Client: The target is an Xre family transcriptional regulator from Zhongshania sp., possibly just one domain of it: MSTPNDSVFKLRLQQTRKLRELSQDELANKAELPSTTISHFESGKRKPSFDNLRKLADALEVSIDYLMGRTNKLSGNQSTEAEIFRDYENLTDDDRELARDFMARLAKRKKDK

The starting antibody Fv is: VH: DVQLQESGPSLVKPSQTLSLTCSVTGDSITNGMWSWIRKFPGNRLEYMGYVFDEDNKKYNPSLKSRISITRDTSKNQYYLDLNSVTTEDTATYYCANLDQSYWGQGTLVTVSA VL: DIVLTQSPATLSVTPGNSVSLSCRASQSVDDDLHWYQQKSHESPRLLIKFADERESGIPSRFSGSGSGTDFTLSINSVETEDFGMYFCQQDNRLPFTFGGGTKLEIK

Co-folded model of the target and the binder:
Amino acid sequence: MSTPNDSVFKLRLQQTRKLRELSQDELANKAELPSTTISHFESGKRKPSFDNLRKLADALEVSIDYLMGRTNKLSGNQSTEAEIFRDYENLTDDDRELARDFMARLAKRKKDK
Amino acid sequence: DVQLQESGPSLVKPSQTLSLTCSVTGDSITNGMWSWIRKFPGNRLEYMGYVFDEDNKKYNPSLKSRISITRDTSKNQYYLDLNSVTTEDTATYYCANLDQSYWGQGTLVTVSA
Amino acid sequence: DIVLTQSPATLSVTPGNSVSLSCRASQSVDDDLHWYQQKSHESPRLLIKFADERESGIPSRFSGSGSGTDFTLSINSVETEDFGMYFCQQDNRLPFTFGGGTKLEIK
Repeated sequence: MSTPNDSVFKLRLQQTRKLRELSQDELANKAELPSTTISHFESGKRKPSFDNLRKLADALEVSIDYLMGRTNKLSGNQSTEAEIFRDYENLTDDDRELARDFMARLAKRKKDK
Repeated sequence: DVQLQESGPSLVKPSQTLSLTCSVTGDSITNGMWSWIRKFPGNRLEYMGYVFDEDNKKYNPSLKSRISITRDTSKNQYYLDLNSVTTEDTATYYCANLDQSYWGQGTLVTVSA
Repeated sequence: DIVLTQSPATLSVTPGNSVSLSCRASQSVDDDLHWYQQKSHESPRLLIKFADERESGIPSRFSGSGSGTDFTLSINSVETEDFGMYFCQQDNRLPFTFGGGTKLEIK
């Protein structure tokens, strides 16, 4: 079972779409998703993939963390974890490996204390 | 259990400002479209507007110059101020969050000399 | 503003019979059309959201259909507790609007 609450995602998707004054079709077009897909996400008939979440967050000008209920900040101020995750996804494969190794070493330092 | 409760005067004189408070318990107002809706004699409902946060508010254009909706997150309350009322503003006023189907009991406000 | 036109204005029915209430929008609202029941001295009660999704706790005799501009609320085998006002409401575009209502009364 997913850790994020599905009811929070549905609620925030609806709310932010209305705040941005977009119809379901307009959001779908802006997010480059099929038009029926927004209705299915808002009703809970489908769960979004991570790629869908990214497209929705970009189109709505909010963070993925906001849509998932991990923060109450609507826009502009994203959690540090979300920023790190986006930076990680934008790395090359080699740089991702370096980032993972660095984080693992920092985690071991905490244990040794 | 979420509860919304309207409070304020039941009688207001023409040209005065109608001021109402919605007290919310069981949920936080730090997120959501917290709205005021009124029902006129004759069963006509009018959406007056919402506050989401200090930067995200929208009012019905028919009321734009007279209406202000504000919030106080430390008290978990939000407010309606309607300026320059006339007898045509006599209605039952509801605080509501339509997305979560929260409604207050409603309070009848009569505008009369 | 999006105008929601409900018909009929009044619907008289004998308990046990079925009825349909109509809501027509002046422009498309996709499926952002919701149905409320309101009885005297009560707050509106959500019945159907997004045109066809029954709210939790609402009896299965209530159903909704439609999309775009034409919407229908159906009540199969009306019960005495169902009499009252019914409103459609759109939240596709600001300002959000309500229909003028249909009064369901005993015949």

Where does it sit?

Consultant: On a mostly helical surface running from Leu11 to Glu26, together with Ser39, Glu42, Ser43, Tyr66 and Leu74. HC and LC mark the antibody's heavy and light chain residues, numbered sequentially along each chain; unmarked residues are the target's. All structures and binding effects here come from computation, not experiment.

Client: What about leucine in place of HC Gln100, which rests against Leu11 from CDR-H3, with aspartate in place of LC Glu53, which meets Ser43 from CDR-L2?

Consultant: That variant ranks far worse than the start. It has no reliable pose, so the contacts cannot tell us which swap hurts.

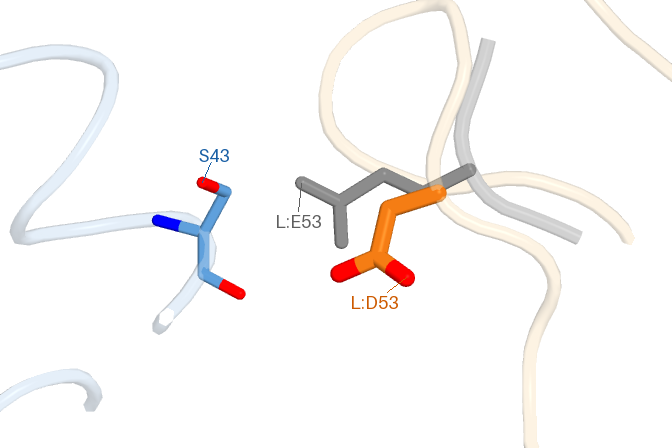
Aspartate in place of LC Glu53 near Ser43, with the old side chain gray, the new one orange and target residues blue. In every panel, a dashed line is a polar contact in that particular model; the text goes by what most predictions agree on, which may be fewer bonds.

Client: And isoleucine in place of HC Met33, with arginine in place of HC Lys58? The methionine, in CDR-H1, touches Lys18; the lysine, in CDR-H2, forms a salt bridge with Glu21.

Consultant: The pair ranks better and becomes the working design. HC Ile33 contacts Gln15, Lys18 and Leu19, while HC Arg58 keeps the bridge and also lies against Glu21. Closer packing probably helps, though either swap could be responsible.

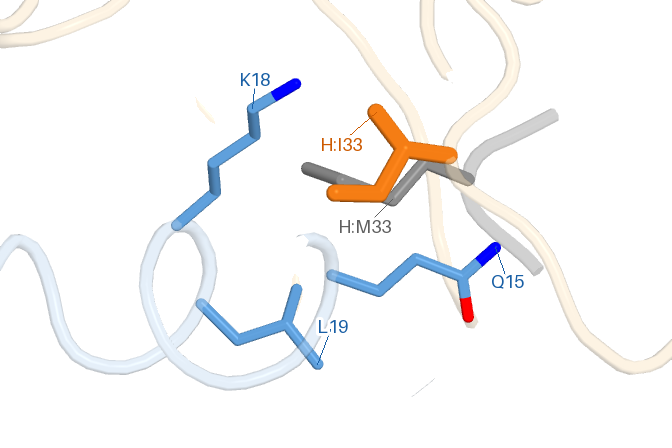
Isoleucine in place of HC Met33, with Gln15, Lys18 and Leu19.

Client: In CDR-L3, LC Asn92 touches Ser23 and hydrogen-bonds to Gln24's backbone. What does aspartate do in its place?

Consultant: It ranks far worse, and no dependable pose emerges. Another negative charge may be unwelcome with LC Asp30, Asp31 and Asp32 already facing this area.

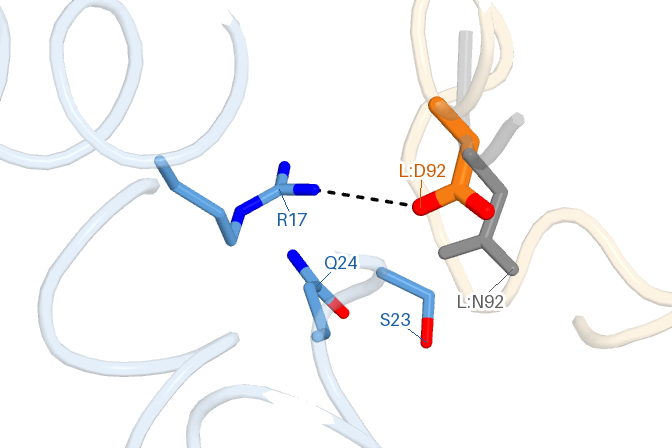
Aspartate in place of LC Asn92, with Arg17, Ser23 and Gln24.

Client: How about glutamate in place of HC Asn56, a CDR-H2 residue that only grazes Leu19 and Leu74?

Consultant: Far worse in the ranking, with the placement uncertain. A charge may be costly beside those hydrophobic leucines.

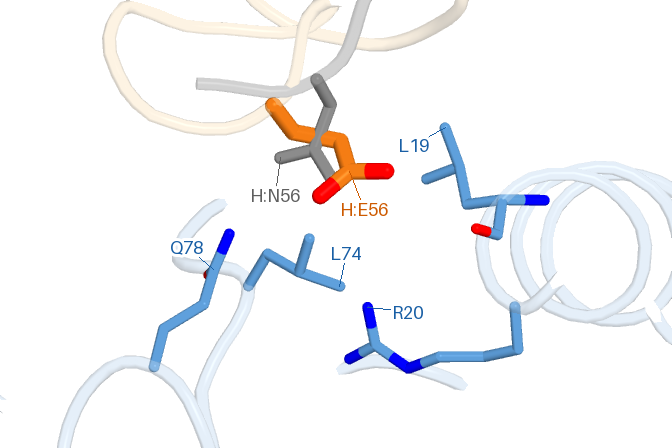
Glutamate in place of HC Asn56, with Leu19, Arg20, Leu74 and Gln78.

Client: Take valine in place of LC Phe50, whose CDR-L2 ring covers Gln14, Glu42 and Ser43, plus tryptophan in place of LC Phe96, against Lys18 in CDR-L3.

Consultant: This ranks worse. The tryptophan still meets Lys18, but the valine hardly reaches Gln14, and HC Ile33 loses Lys18. Giving up the broad ring at LC 50 is a plausible cause, though not an isolated one.

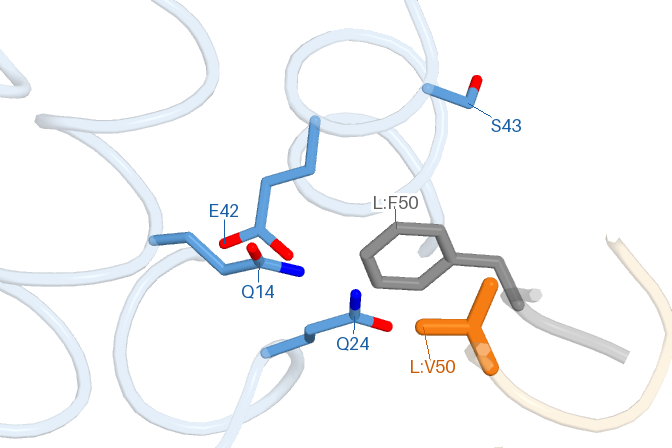
Valine in place of LC Phe50, with Gln14, Gln24, Glu42 and Ser43.

Client: LC Asp31, in CDR-L1, hydrogen-bonds to Gln24 and Ser39. Suppose asparagine takes its place?

Consultant: The variant ranks better and is now the working design. LC Asn31 keeps the Gln24 bonds and rests on Ser39 without bonding to it. The likely benefit is a similar polar shape with less negative charge, near a surface carrying Asp25 and Glu42.

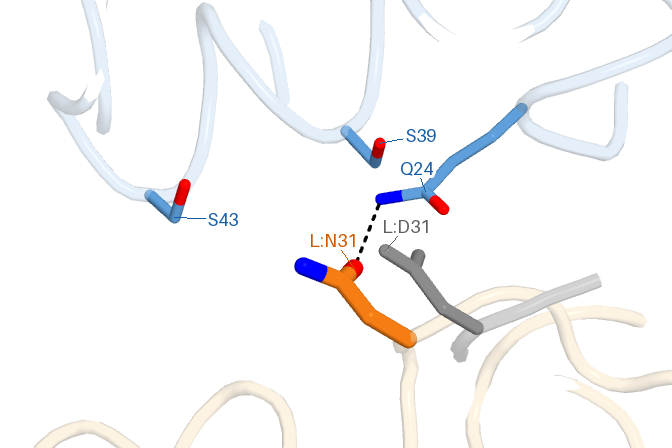
Asparagine in place of LC Asp31, with Gln24, Ser39 and Ser43.

Client: What of leucine in place of both LC Glu53, now just brushing Ser43, and LC Asn92, still touching Ser23 and bonded to Gln24's backbone?

Consultant: They rank about level with the working design, which stays. The leucines lie against Ser43 and Ser23 respectively. LC 92 and LC Asp30 lose their bonds to Gln24's backbone, while LC Asp30 gains one to Ser23 and LC Arg93 one to Glu21's backbone. Gains and losses seem to cancel.

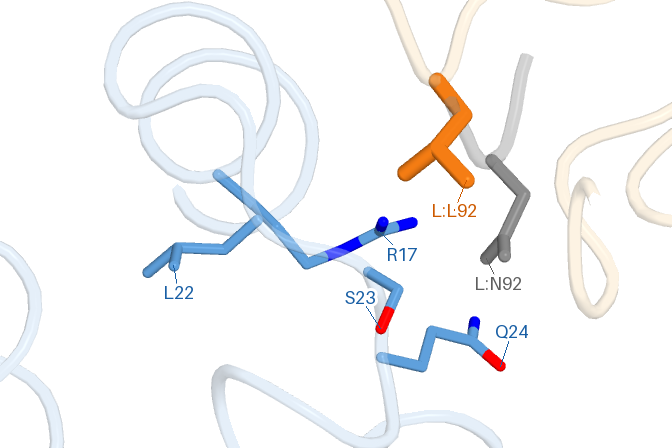
Leucine in place of LC Asn92, with Arg17, Leu22, Ser23 and Gln24.

Client: And serine in place of LC Asp30, with leucine in place of LC Asn31? The aspartate bonds to the backbones of Gln24 and Asp25, close to the latter's charge; the asparagine bonds to Gln24 and touches Ser39.

Consultant: Together they rank worse. The serine bonds to Gln24, but the leucine retains only the Ser39 contact. Thinner hydrogen bonding probably outweighs any relief from repulsion.

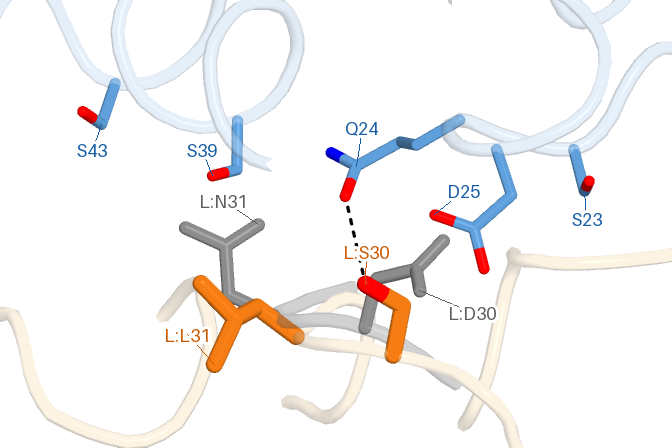
Serine in place of LC Asp30 and leucine in place of LC Asn31, with Ser23, Gln24, Asp25, Ser39 and Ser43.

Client: Consider serine in place of HC Asn31, which skims Arg12 and Asn72 from CDR-H1, and tyrosine in place of LC Asp32, which forms a salt bridge with Arg17 and touches Gln24, near Glu42.

Consultant: That combination ranks far worse. The serine is equally peripheral. The tyrosine hydrogen-bonds to Arg17, Gln24 and Glu42, but the salt bridge goes, as do backbone bonds involving LC Asp30 and LC Asn31. Its bulk may unsettle CDR-L1, although the serine cannot be cleared.

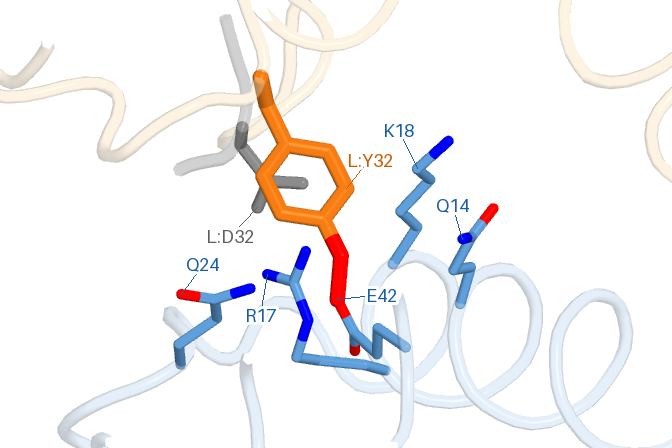
Tyrosine in place of LC Asp32, with Gln14, Arg17, Lys18, Gln24 and Glu42.

Client: What happens with valine in place of HC Ile33, which contacts Gln15, Lys18 and Leu19?

Consultant: Only one carbon is removed, yet it ranks far worse. Valine keeps just Gln15, and the light chain loses bonds to Gln24. This position apparently needs enough length to fill the space beside Lys18 and Leu19.

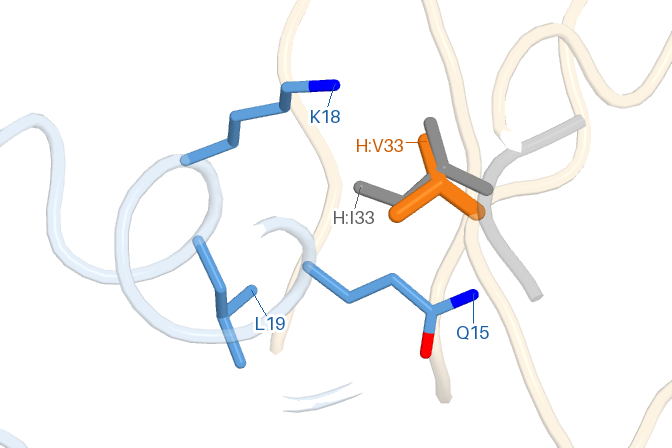
Valine in place of HC Ile33, with Gln15, Lys18 and Leu19.

Client: How about histidine in place of LC Asp30, bonded to the Gln24 and Asp25 backbones, and phenylalanine in place of LC Asp91, which forms a salt bridge with Lys18 from CDR-L3?

Consultant: The variant ranks far worse and has no trustworthy pose. Phenylalanine cannot answer the lysine's charge as aspartate does, and either ring might crowd the interface.

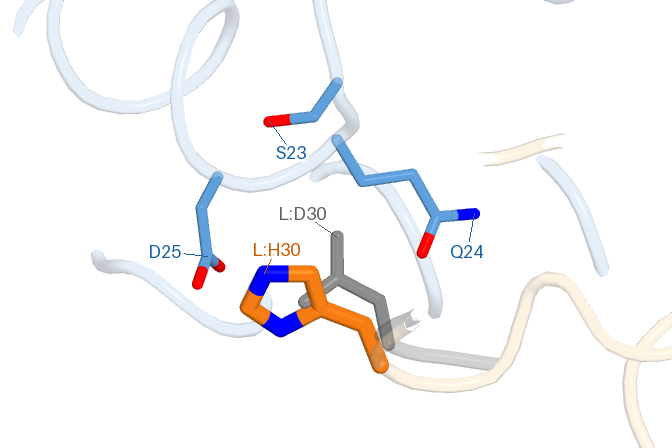
Histidine in place of LC Asp30, overlaid on the working design's pose, with Ser23, Gln24 and Asp25.

Client: And aspartate in place of HC Tyr50, against Leu19 in CDR-H2, with isoleucine in place of LC Leu94, against Glu21 in CDR-L3?

Consultant: These rank far worse, leaving the binding mode unresolved. Trading an aromatic ring for a charge beside Leu19 is the likelier culprit, but that is inference.

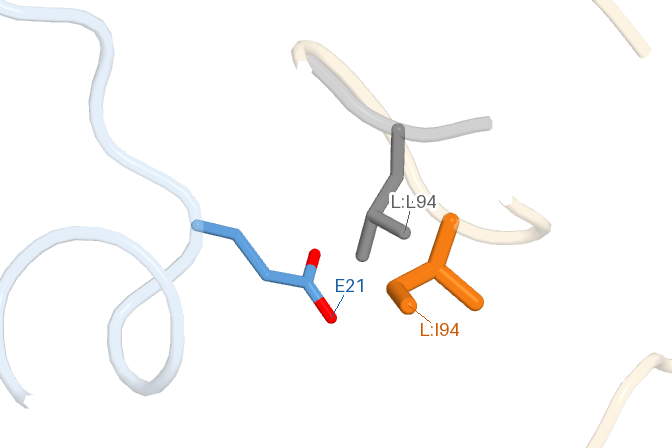
Isoleucine in place of LC Leu94, with Glu21.

Client: LC Phe96 lies against Lys18. What about leucine in its place?

Consultant: Its rank is essentially unchanged, so phenylalanine stays. The leucine makes no consistent target contact, and some CDR-L1 bonds to Gln24 disappear while LC Glu53 settles on Ser43. The ring seems to contribute little here.

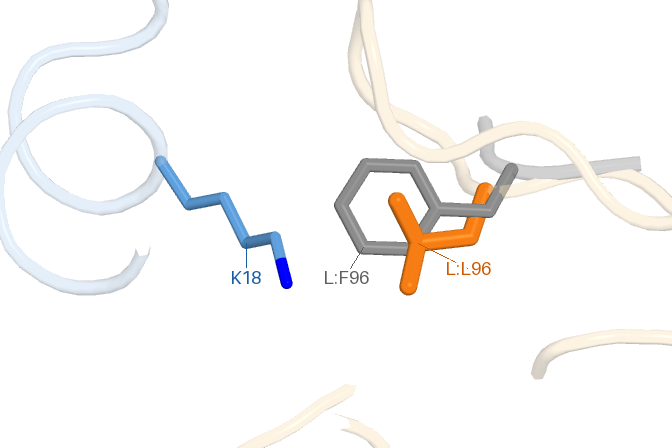
Leucine in place of LC Phe96, with Lys18.

Client: Take aspartate in place of HC Asn56, at the fringe of Leu19, Arg20 and Leu74, with glutamine in place of LC Leu94, which touches Glu21.

Consultant: The pair ranks worse. The aspartate presses on Leu19, and the glutamine leaves Glu21 to bond with Lys18's backbone. As with glutamate at HC 56, an acid beside leucine may be the problem, though the lost Glu21 contact could matter too.

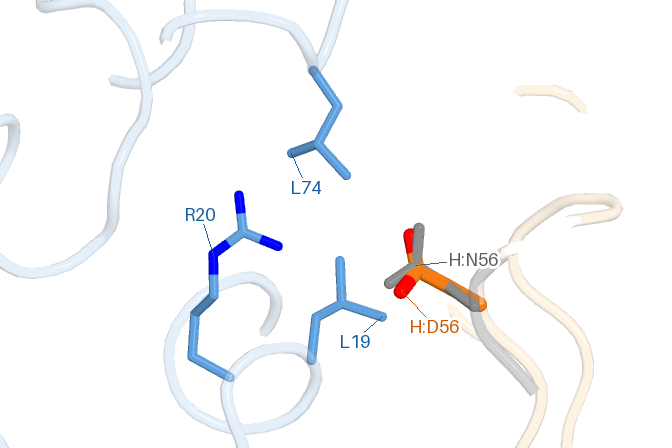
Aspartate in place of HC Asn56, with Leu19, Arg20 and Leu74.

Client: In CDR-H3, HC Asp99 touches Leu11 and forms a salt bridge with Lys18. How does leucine fare in its place?

Consultant: It ranks better and joins the working design. HC Leu99 packs against Gln14 and Gln15. Lys18 gains a salt bridge with LC Asp32 and a backbone bond with LC Asp91, although CDR-L1 gives up some contact with Gln24 and Ser39. Presumably the light chain can satisfy the lysine, freeing HC 99 for nonpolar packing.

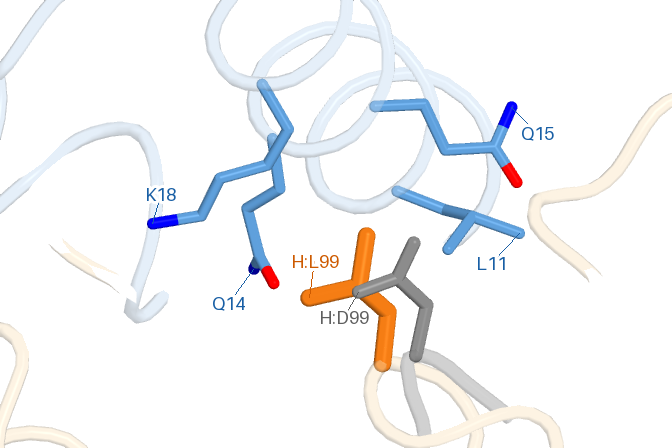
Leucine in place of HC Asp99, with Leu11, Gln14, Gln15 and Lys18.

Client: What about leucine in place of HC Phe52, which spans Leu19 and Leu74 from CDR-H2?

Consultant: It ranks far worse, without a credible pose. Being hydrophobic seems insufficient; the ring's breadth may be needed to cover both leucines.

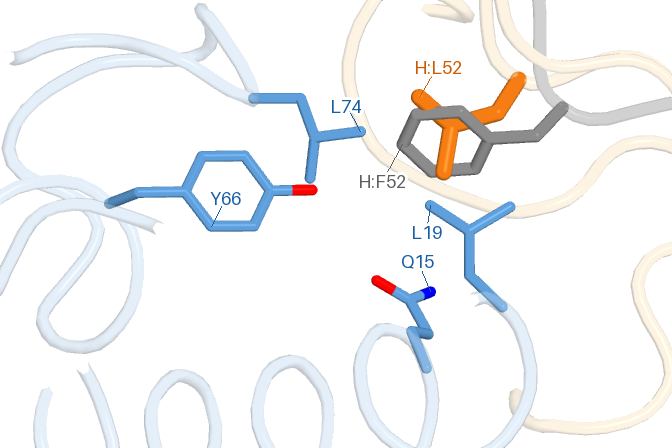
Leucine in place of HC Phe52, with Gln15, Leu19, Tyr66 and Leu74.

Client: And asparagine in place of that same HC Phe52, over Leu19 and Leu74?

Consultant: Again the ranking is far worse and the pose unsettled. A small polar side chain offers neither breadth nor hydrophobic surface, which supports the same reading.

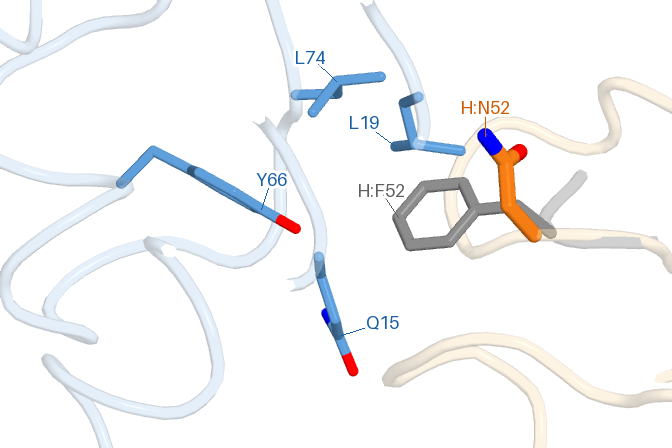
Asparagine in place of HC Phe52, overlaid on the working design's pose, with Gln15, Leu19, Tyr66 and Leu74.

Client: What of asparagine in place of LC Asp30, now merely near the like-charged Asp25, with aspartate in place of LC Asn92, now only brushing Lys18 and Ser23?

Consultant: This variant ranks better and is carried forward. LC Asn30 touches Gln24 and hydrogen-bonds to Asp25. LC Asp92 forms a salt bridge with Arg17, contacts Ser23 and Gln24, and makes backbone bonds with Arg17 and Gln24. That same aspartate ranks far worse in the earlier setting, where LC 30, LC 31 and HC 99 are all acidic. Removing those charges probably makes room for it, though neither swap can claim the gain alone.

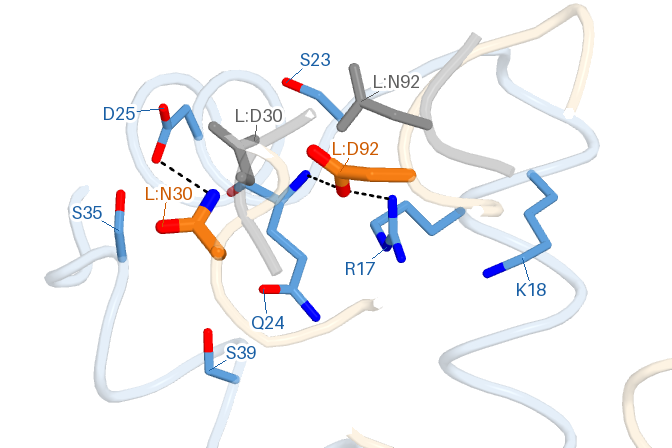
Asparagine in place of LC Asp30 and aspartate in place of LC Asn92, with Arg17, Lys18, Ser23, Gln24, Asp25, Ser35 and Ser39.

Client: Which design comes out best overall?

Consultant: That one, with HC Ile33, Arg58 and Leu99 and LC Asn30, Asn31 and Asp92. It ranks far better than the start, and its interface is predicted with confidence.

Its sequence is: VH: DVQLQESGPSLVKPSQTLSLTCSVTGDSITNGIWSWIRKFPGNRLEYMGYVFDEDNKRYNPSLKSRISITRDTSKNQYYLDLNSVTTEDTATYYCANLLQSYWGQGTLVTVSA VL: DIVLTQSPATLSVTPGNSVSLSCRASQSVNNDLHWYQQKSHESPRLLIKFADERESGIPSRFSGSGSGTDFTLSINSVETEDFGMYFCQQDDRLPFTFGGGTKLEIK

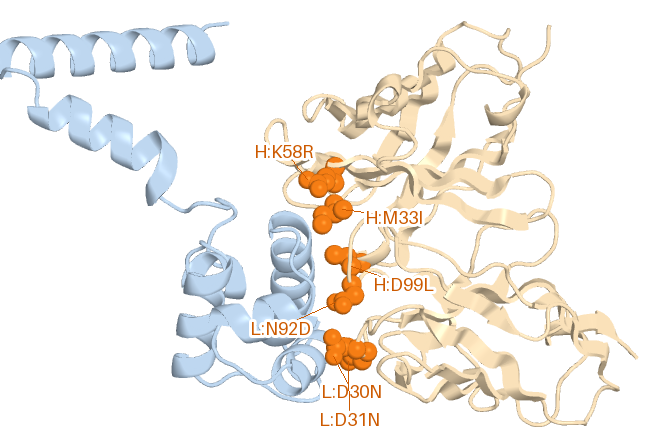
The whole final complex, with the target pale blue, the binder pale orange and side chains that differ from the start as orange spheres.

Client: So what does this target want from a binder?

Consultant: The predictions favor hydrophobic cover over Gln14, Gln15, Leu19 and Leu74: isoleucine at HC 33, leucine at HC 99 and phenylalanine at HC 52. Paired swaps also suggest keeping the rings of HC Tyr50 and LC Phe50.

They favor charges with partners: LC Asp32 and Asp92 at Arg17, LC Asp32 and Asp91 around Lys18, and HC Arg58 at Glu21. Near Gln24, Asp25 and Ser39, they prefer neutral, hydrogen-bonding asparagines at LC 30 and 31. LC 96 is more forgiving.

They argue against shrinking HC 33 or HC 52, placing acids beside Leu19, and adding an acid at LC 92 while CDR-L1 remains crowded with negative charge.